Nanobody mutations against lipoprotein Rz1

The target is outer membrane lipoprotein Rz1: MVLAACSTPPKPDPVLVFHPNRPTPVKTYIPKWTVIKEGETTYVGMSYEDSLRYRAWLEKIGVYIDSQNRMLCSYRKDLKEPQCQKVPK

The starting nanobody, numbered sequentially like the target: EVQLVESGGGLVQTGDSLRLSCAASGSLFRFSAMAWFRQAPGKQRELVARVYADGDTDYADFAKVRFTISRDTAKQTVYLQMSSLRPEDTAVYYCAVTGLFNKYWGQGTQVTVSS

All structures and binding outcomes here are computed predictions, not measurements.

1. What does Asp58→Leu + Leu100→Tyr do to the starting nanobody, our first parent? Asp58 in CDR2 has no steady target contact, while Leu100 in CDR3 rests on target Leu58. Result: predicted affinity is lower, so the parent stays. No reliable binding arrangement emerges, and neither mutation can be singled out.

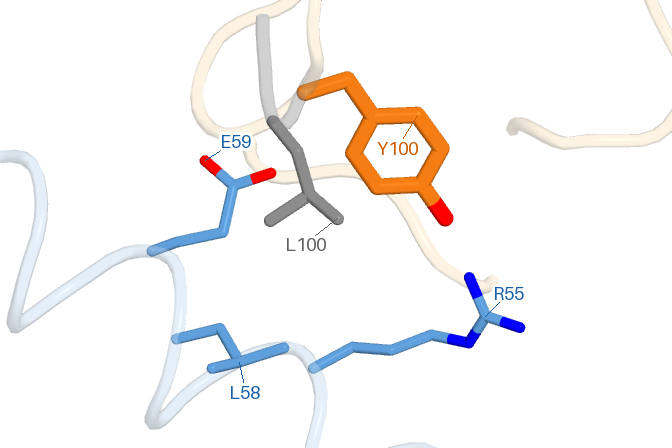
Leu100→Tyr laid onto the parent's pose near target Arg55, Leu58 and Glu59, with the old side chain gray, the new orange and the target blue. Dashes in these pictures mark polar contacts in a single prediction; some don't hold up in repeat predictions, and the text doesn't count them.

2. What about Lys103→Arg? This CDR3 lysine only grazes target Asp66. Result: predicted affinity is higher, and this design becomes the parent. Arg103 lies against target Val87 and hydrogen-bonds to the backbone of Val87 and Pro88, probably because its broad guanidinium group can span neighboring carbonyls. Binder Phe37 also reaches target Val87, and binder Arg50 bonds to the backbone of target Lys89.

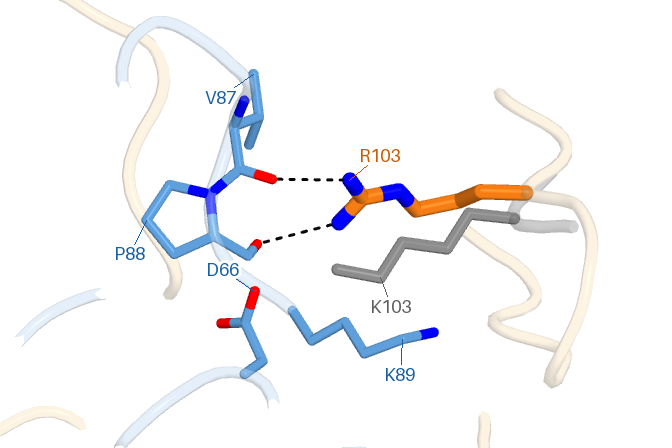
Lys103→Arg with target Asp66, Val87, Pro88 and Lys89.

3. How does Asp54→Asn fare? In CDR2, Asp54 touches target Ala56 and forms a salt bridge with target Lys60. Result: lower predicted affinity. Asn54 contacts target Leu52 and Ala56, but the salt bridge is gone. The two side chains are similar in size, so the missing charge is the likely cause.

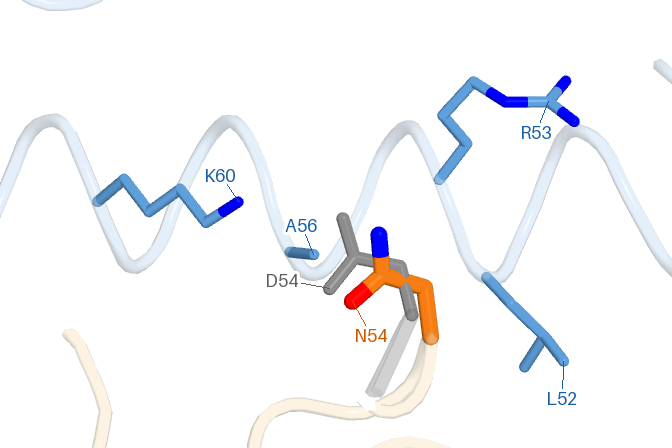
Asp54→Asn with target Leu52, Arg53, Ala56 and Lys60.

4. What follows from Ala53→Leu + Thr98→Met? Ala53 in CDR2 brushes target Leu52 and Ala56, and Thr98 in CDR3 just reaches target Glu59. Result: predicted affinity is far lower. The nanobody cannot be placed with confidence. Either larger side chain might crowd the target helix.

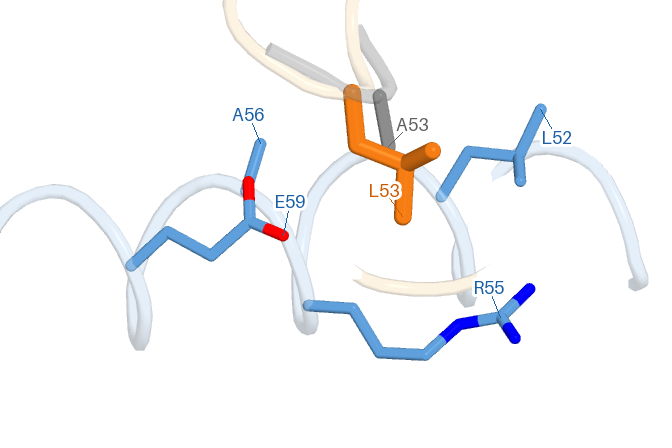
Ala53→Leu with target Leu52, Arg55, Ala56 and Glu59.

5. And Thr98→Ser alone, trimming the threonine that skims target Glu59? Result: predicted affinity is about the same, and the parent stays. Ser98 lightly touches target Arg55 and Glu59, while binder Arg103 loses its bond to target Val87 and sits near the like-charged target Lys89. Threonine's methyl group seems to matter little overall.

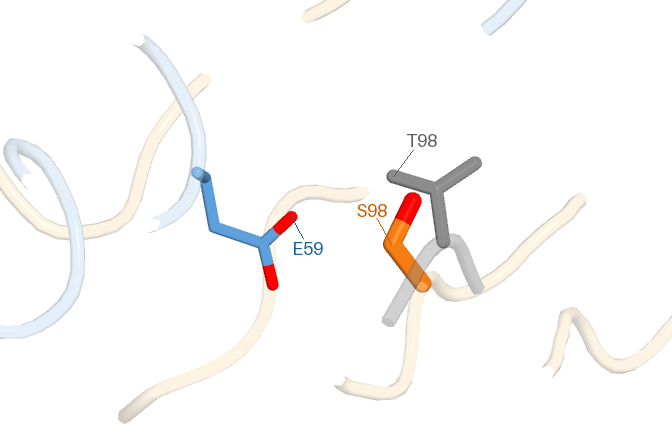
Thr98→Ser beside target Glu59.

6. What does Ala33→Arg do in CDR1? The alanine's backbone hydrogen-bonds to target Glu59. Result: little change in predicted affinity, so Ala33 stays. Arg33 forms a salt bridge with target Glu59 and contacts target Lys89. The cost of immobilizing a long side chain near another positive charge may cancel the benefit.

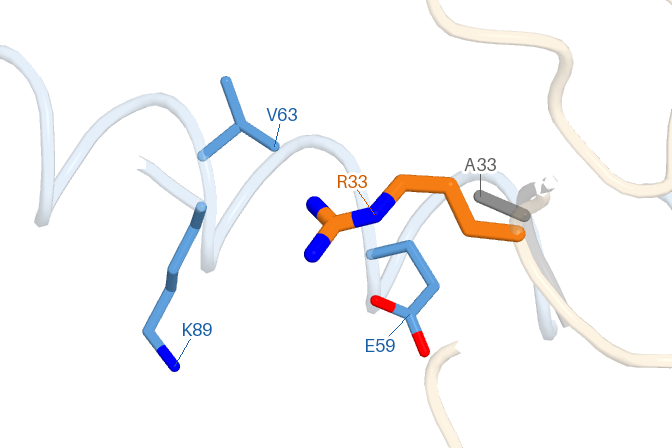
Ala33→Arg with target Glu59, Val63 and Lys89.

7. How about Arg50→Lys + Arg103→Val? Arg50 in CDR2 rests on target Val63 and bonds to the target backbone at Lys89, as Arg103 does at Val87 and Pro88. Result: this design has lower predicted affinity. Lys50 scarcely reaches its partners and Val103 has no steady contact, although binder Arg30 gains a hydrogen bond to target Tyr48. The lost backbone bonds probably explain the drop, with each mutation's share unknown.

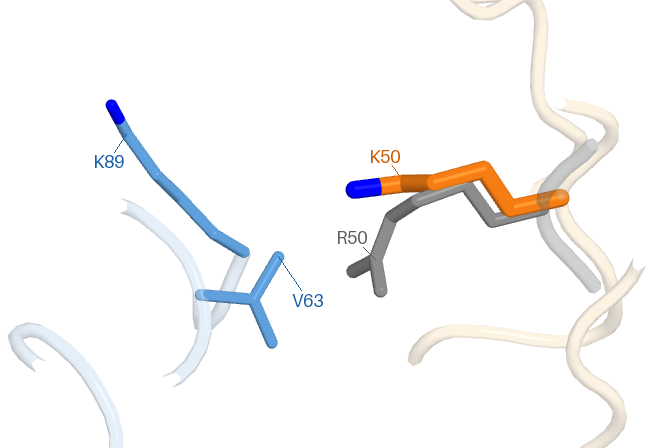
Arg50→Lys with target Val63 and Lys89.

8. What comes of Ala53→Val + Leu100→Glu? Ala53 makes glancing contact with target Leu52 and Ala56, and Leu100 with target Leu58 and Lys89. Result: predicted affinity is essentially unchanged, and neither mutation is kept. Val53 fits more closely against the same partners, Glu100 finds no lasting contact, and binder Phe31 loses its backbone bond to target Arg55. Gains and losses may balance.

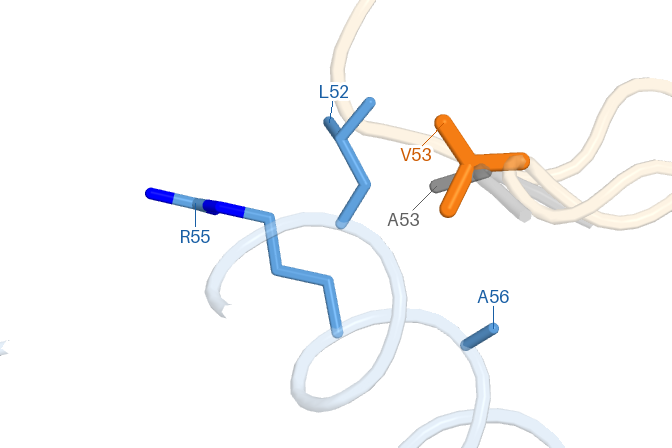
Ala53→Val with target Leu52, Arg55 and Ala56.

9. What happens with Arg50→Leu, replacing the arginine that touches target Val63 and bonds to target Lys89? Result: far lower predicted affinity. No dependable complex is modelled. Leucine could in principle suit a valine neighbor, but its side chain cannot donate a hydrogen bond, which probably matters more.

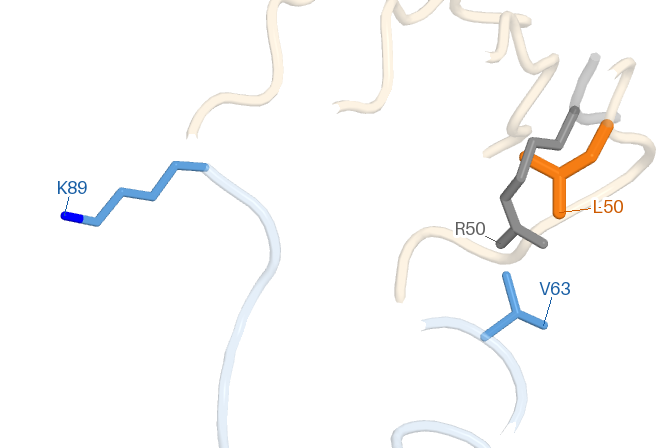
Arg50→Leu with target Val63 and Lys89.

10. How does Arg50→Ile compare with the parent, given the same arginine contacts with target Val63 and Lys89? Result: predicted affinity is again far lower. The binding arrangement is uncertain here too, suggesting that differently branched hydrocarbon cannot replace arginine's reach and polar tip.

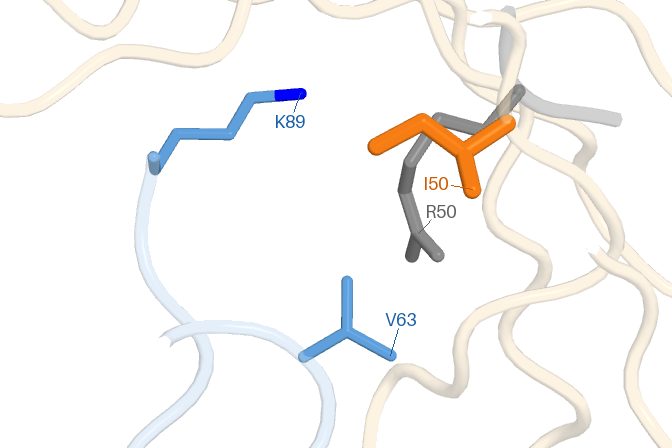
Arg50→Ile with target Val63 and Lys89.

11. What about Arg30→Pro in CDR1? The arginine only brushes target Leu52. Result: predicted affinity is higher, and Pro30 joins Arg103 in the parent. Proline nestles against target Leu52 and its backbone hydrogen-bonds to target Arg55, while binder Phe31 leaves target Tyr48. The compact ring plausibly suits the nonpolar leucine and may stiffen the loop.

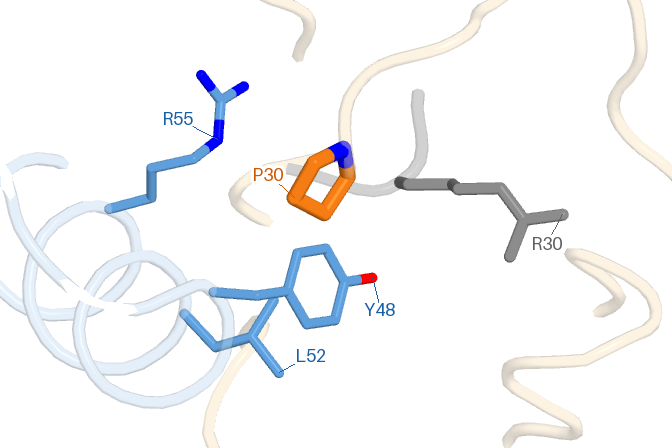
Arg30→Pro with target Tyr48, Leu52 and Arg55.

12. How does Ser32→Tyr + Gly99→Lys fare? Ser32 in CDR1 contacts target Arg55 and hydrogen-bonds to target Glu59, while Gly99 in CDR3 grazes that same arginine. Result: higher predicted affinity, and both mutations enter the parent. Tyr32 gives up the hydrogen bond but spreads across target Arg55, Leu58 and Glu59. Lys99 has no steady partner. Broader coverage of the helix is a plausible reason, though neither mutation is tested alone here.

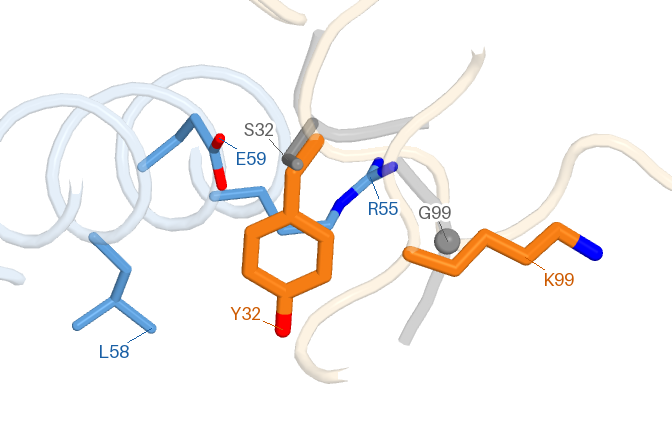
Ser32→Tyr + Gly99→Lys with target Arg55, Leu58 and Glu59.

13. What does Arg50→Ile do in this newer parent? Arg50 still touches target Val63 and bonds to the backbone of target Lys89. Result: predicted affinity comes out far lower. Ile50 hardly reaches target Glu59 and Val63. Binder Phe37 and Arg103 lose their holds on target Val87, with Arg103 now pairing with Glu59, and binder Asp54 loses its salt bridge. Arg50 appears to help position the wider interface.

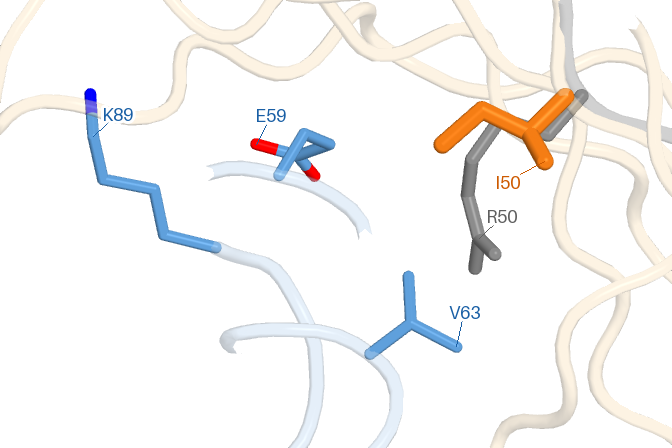
Arg50→Ile with target Glu59, Val63 and Lys89.

14. And Pro30→Asp? In the current parent, the proline makes only faint contact with target Arg55. Result: predicted affinity is lower. Asp30 gains a hydrogen bond to target Tyr48, but binder Thr98 loses contact with target Glu59. Proline's value may lie more in loop shape than in direct contact.

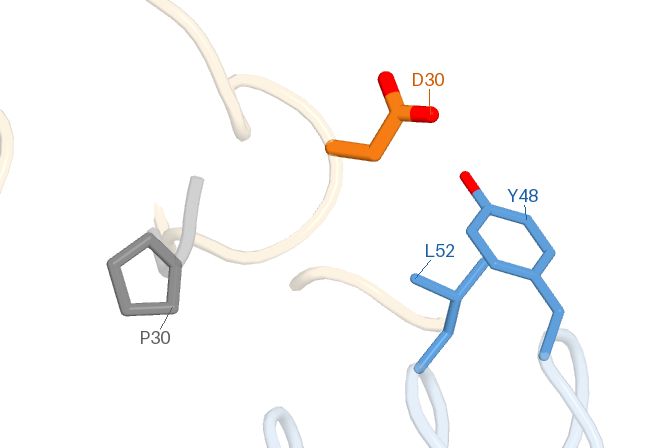
Pro30→Asp near target Tyr48 and Leu52, with the parent laid onto the new pose.

15. What follows from Phe31→Tyr + Tyr52→Trp? The Phe31 backbone in CDR1 bonds to target Arg55, and Tyr52 in CDR2 lies across target Ala56, Glu59 and Lys60. Result: the pair gives far lower predicted affinity. Tyr31 loses the bond, Trp52 trades target Ala56 for Val63, and binder Ala33 and Ala53 lose helix contacts. Either larger side chain may disturb a close fit.

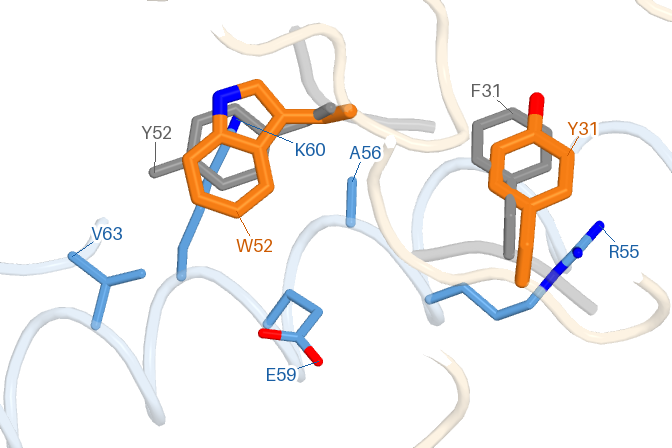
Phe31→Tyr + Tyr52→Trp with target Arg55, Ala56, Glu59, Lys60 and Val63.

16. What happens with Tyr32→Arg, replacing the ring that covers target Arg55, Leu58 and Glu59? Result: predicted affinity is far lower. Arg32 merely skims Glu59, and binder Tyr52, Ala53 and Thr98 lose helix contacts. The flat ring probably offers a surface that a flexible, charged chain cannot.

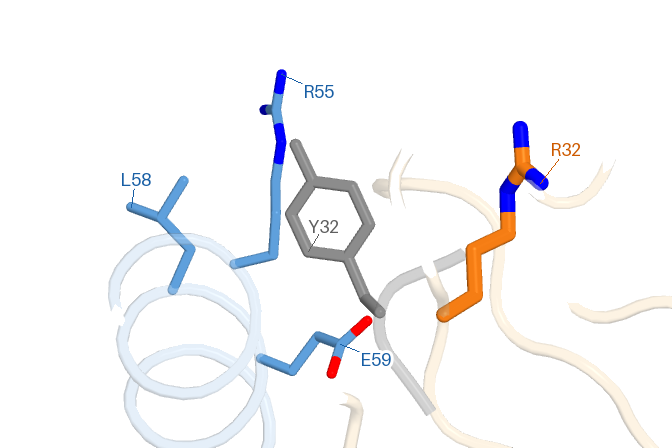
Tyr32→Arg with target Arg55, Leu58 and Glu59.

17. How about Ala33→Asn + Thr98→Arg? Both parent residues sit against target Glu59. Result: much lower predicted affinity. Asn33 keeps that contact and adds a backbone bond, while binder Arg98 and Arg103 form salt bridges with target Asp66. However, Arg50 and Arg103 lose their bonds to target Lys89 and Val87. The new bridges seem a poor trade, though neither mutation is isolated.

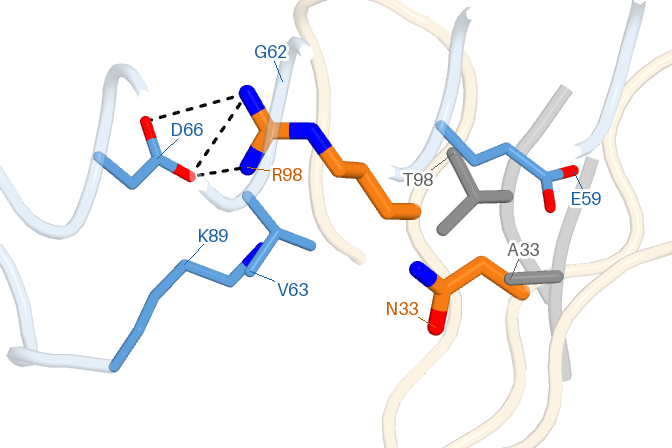
Ala33→Asn + Thr98→Arg with target Glu59, Gly62, Val63, Asp66 and Lys89.

18. What comes of Tyr52→Arg + Arg103→Asp? Tyr52 covers target Ala56, Glu59 and Lys60, and Arg103 bonds to the target backbone at Val87 and Pro88. Result: predicted affinity is far lower. There is no trustworthy complex to inspect, but aspartate cannot donate those bonds, and Arg52 might repel target Lys60.

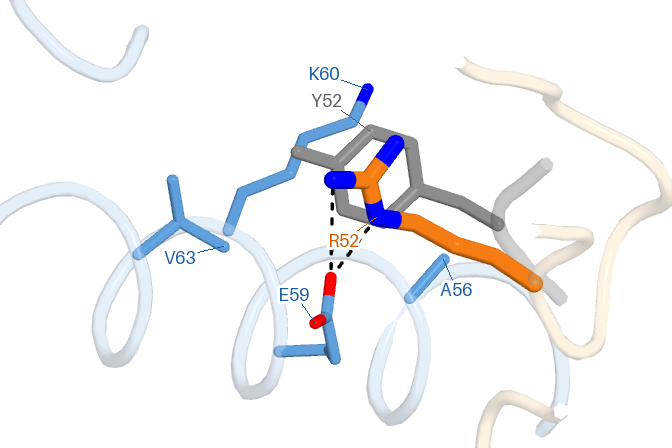
Tyr52→Arg with target Ala56, Glu59, Lys60 and Val63.

19. What does Tyr32→Lys do where the tyrosine spans target Arg55, Leu58 and Glu59? Result: far lower predicted affinity, leaving the parent in place. Lys32 sits near the positive Arg55, and binder Tyr52, Thr98 and Arg103 lose contacts. As with arginine here, losing the ring is the likely problem, perhaps compounded by repulsion.

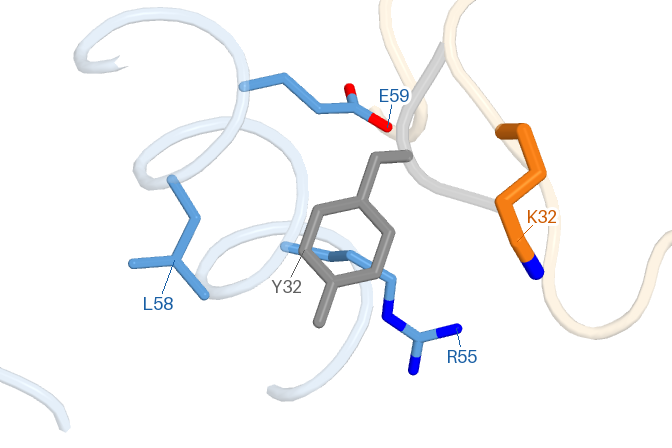
Tyr32→Lys with target Arg55, Leu58 and Glu59.

The best overall is design 12, carrying Arg30→Pro + Ser32→Tyr + Gly99→Lys + Lys103→Arg. Its predicted affinity is far higher than the starting nanobody's, and its interface is modelled with moderate confidence.

Its sequence: EVQLVESGGGLVQTGDSLRLSCAASGSLFPFYAMAWFRQAPGKQRELVARVYADGDTDYADFAKVRFTISRDTAKQTVYLQMSSLRPEDTAVYYCAVTKLFNRYWGQGTQVTVSS

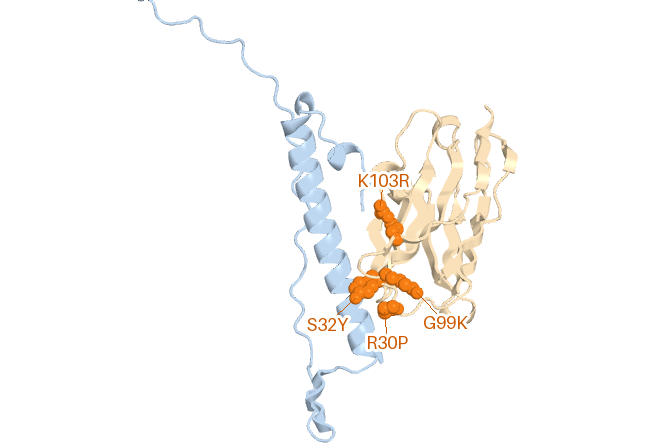
The final complex, with the target pale blue, the binder pale orange and the side chains that differ from the start as orange spheres.

So what does Rz1 want from a binder? The predictions favor holding both its helix and its Val87–Lys89 loop. For the loop, they favor arginines at binder positions 50 and 103, long enough to donate hydrogen bonds to the backbone, with framework Phe37, Arg45 and Trp105 around target Val87. Along the helix, they favor proline at binder position 30, tyrosine rings at 32 and 52, and a negative charge at 54, which joins binder Asp56 in pairing with target Lys60.

The predictions disfavor aliphatic replacements at binder position 50, positive chains at 32 and neutralizing Asp54. Extra bulk at 52 or 98 also looks risky, although that evidence comes only from paired mutations. A new salt bridge or hydrogen bond is not enough to raise predicted affinity, especially when existing contacts are lost in making it.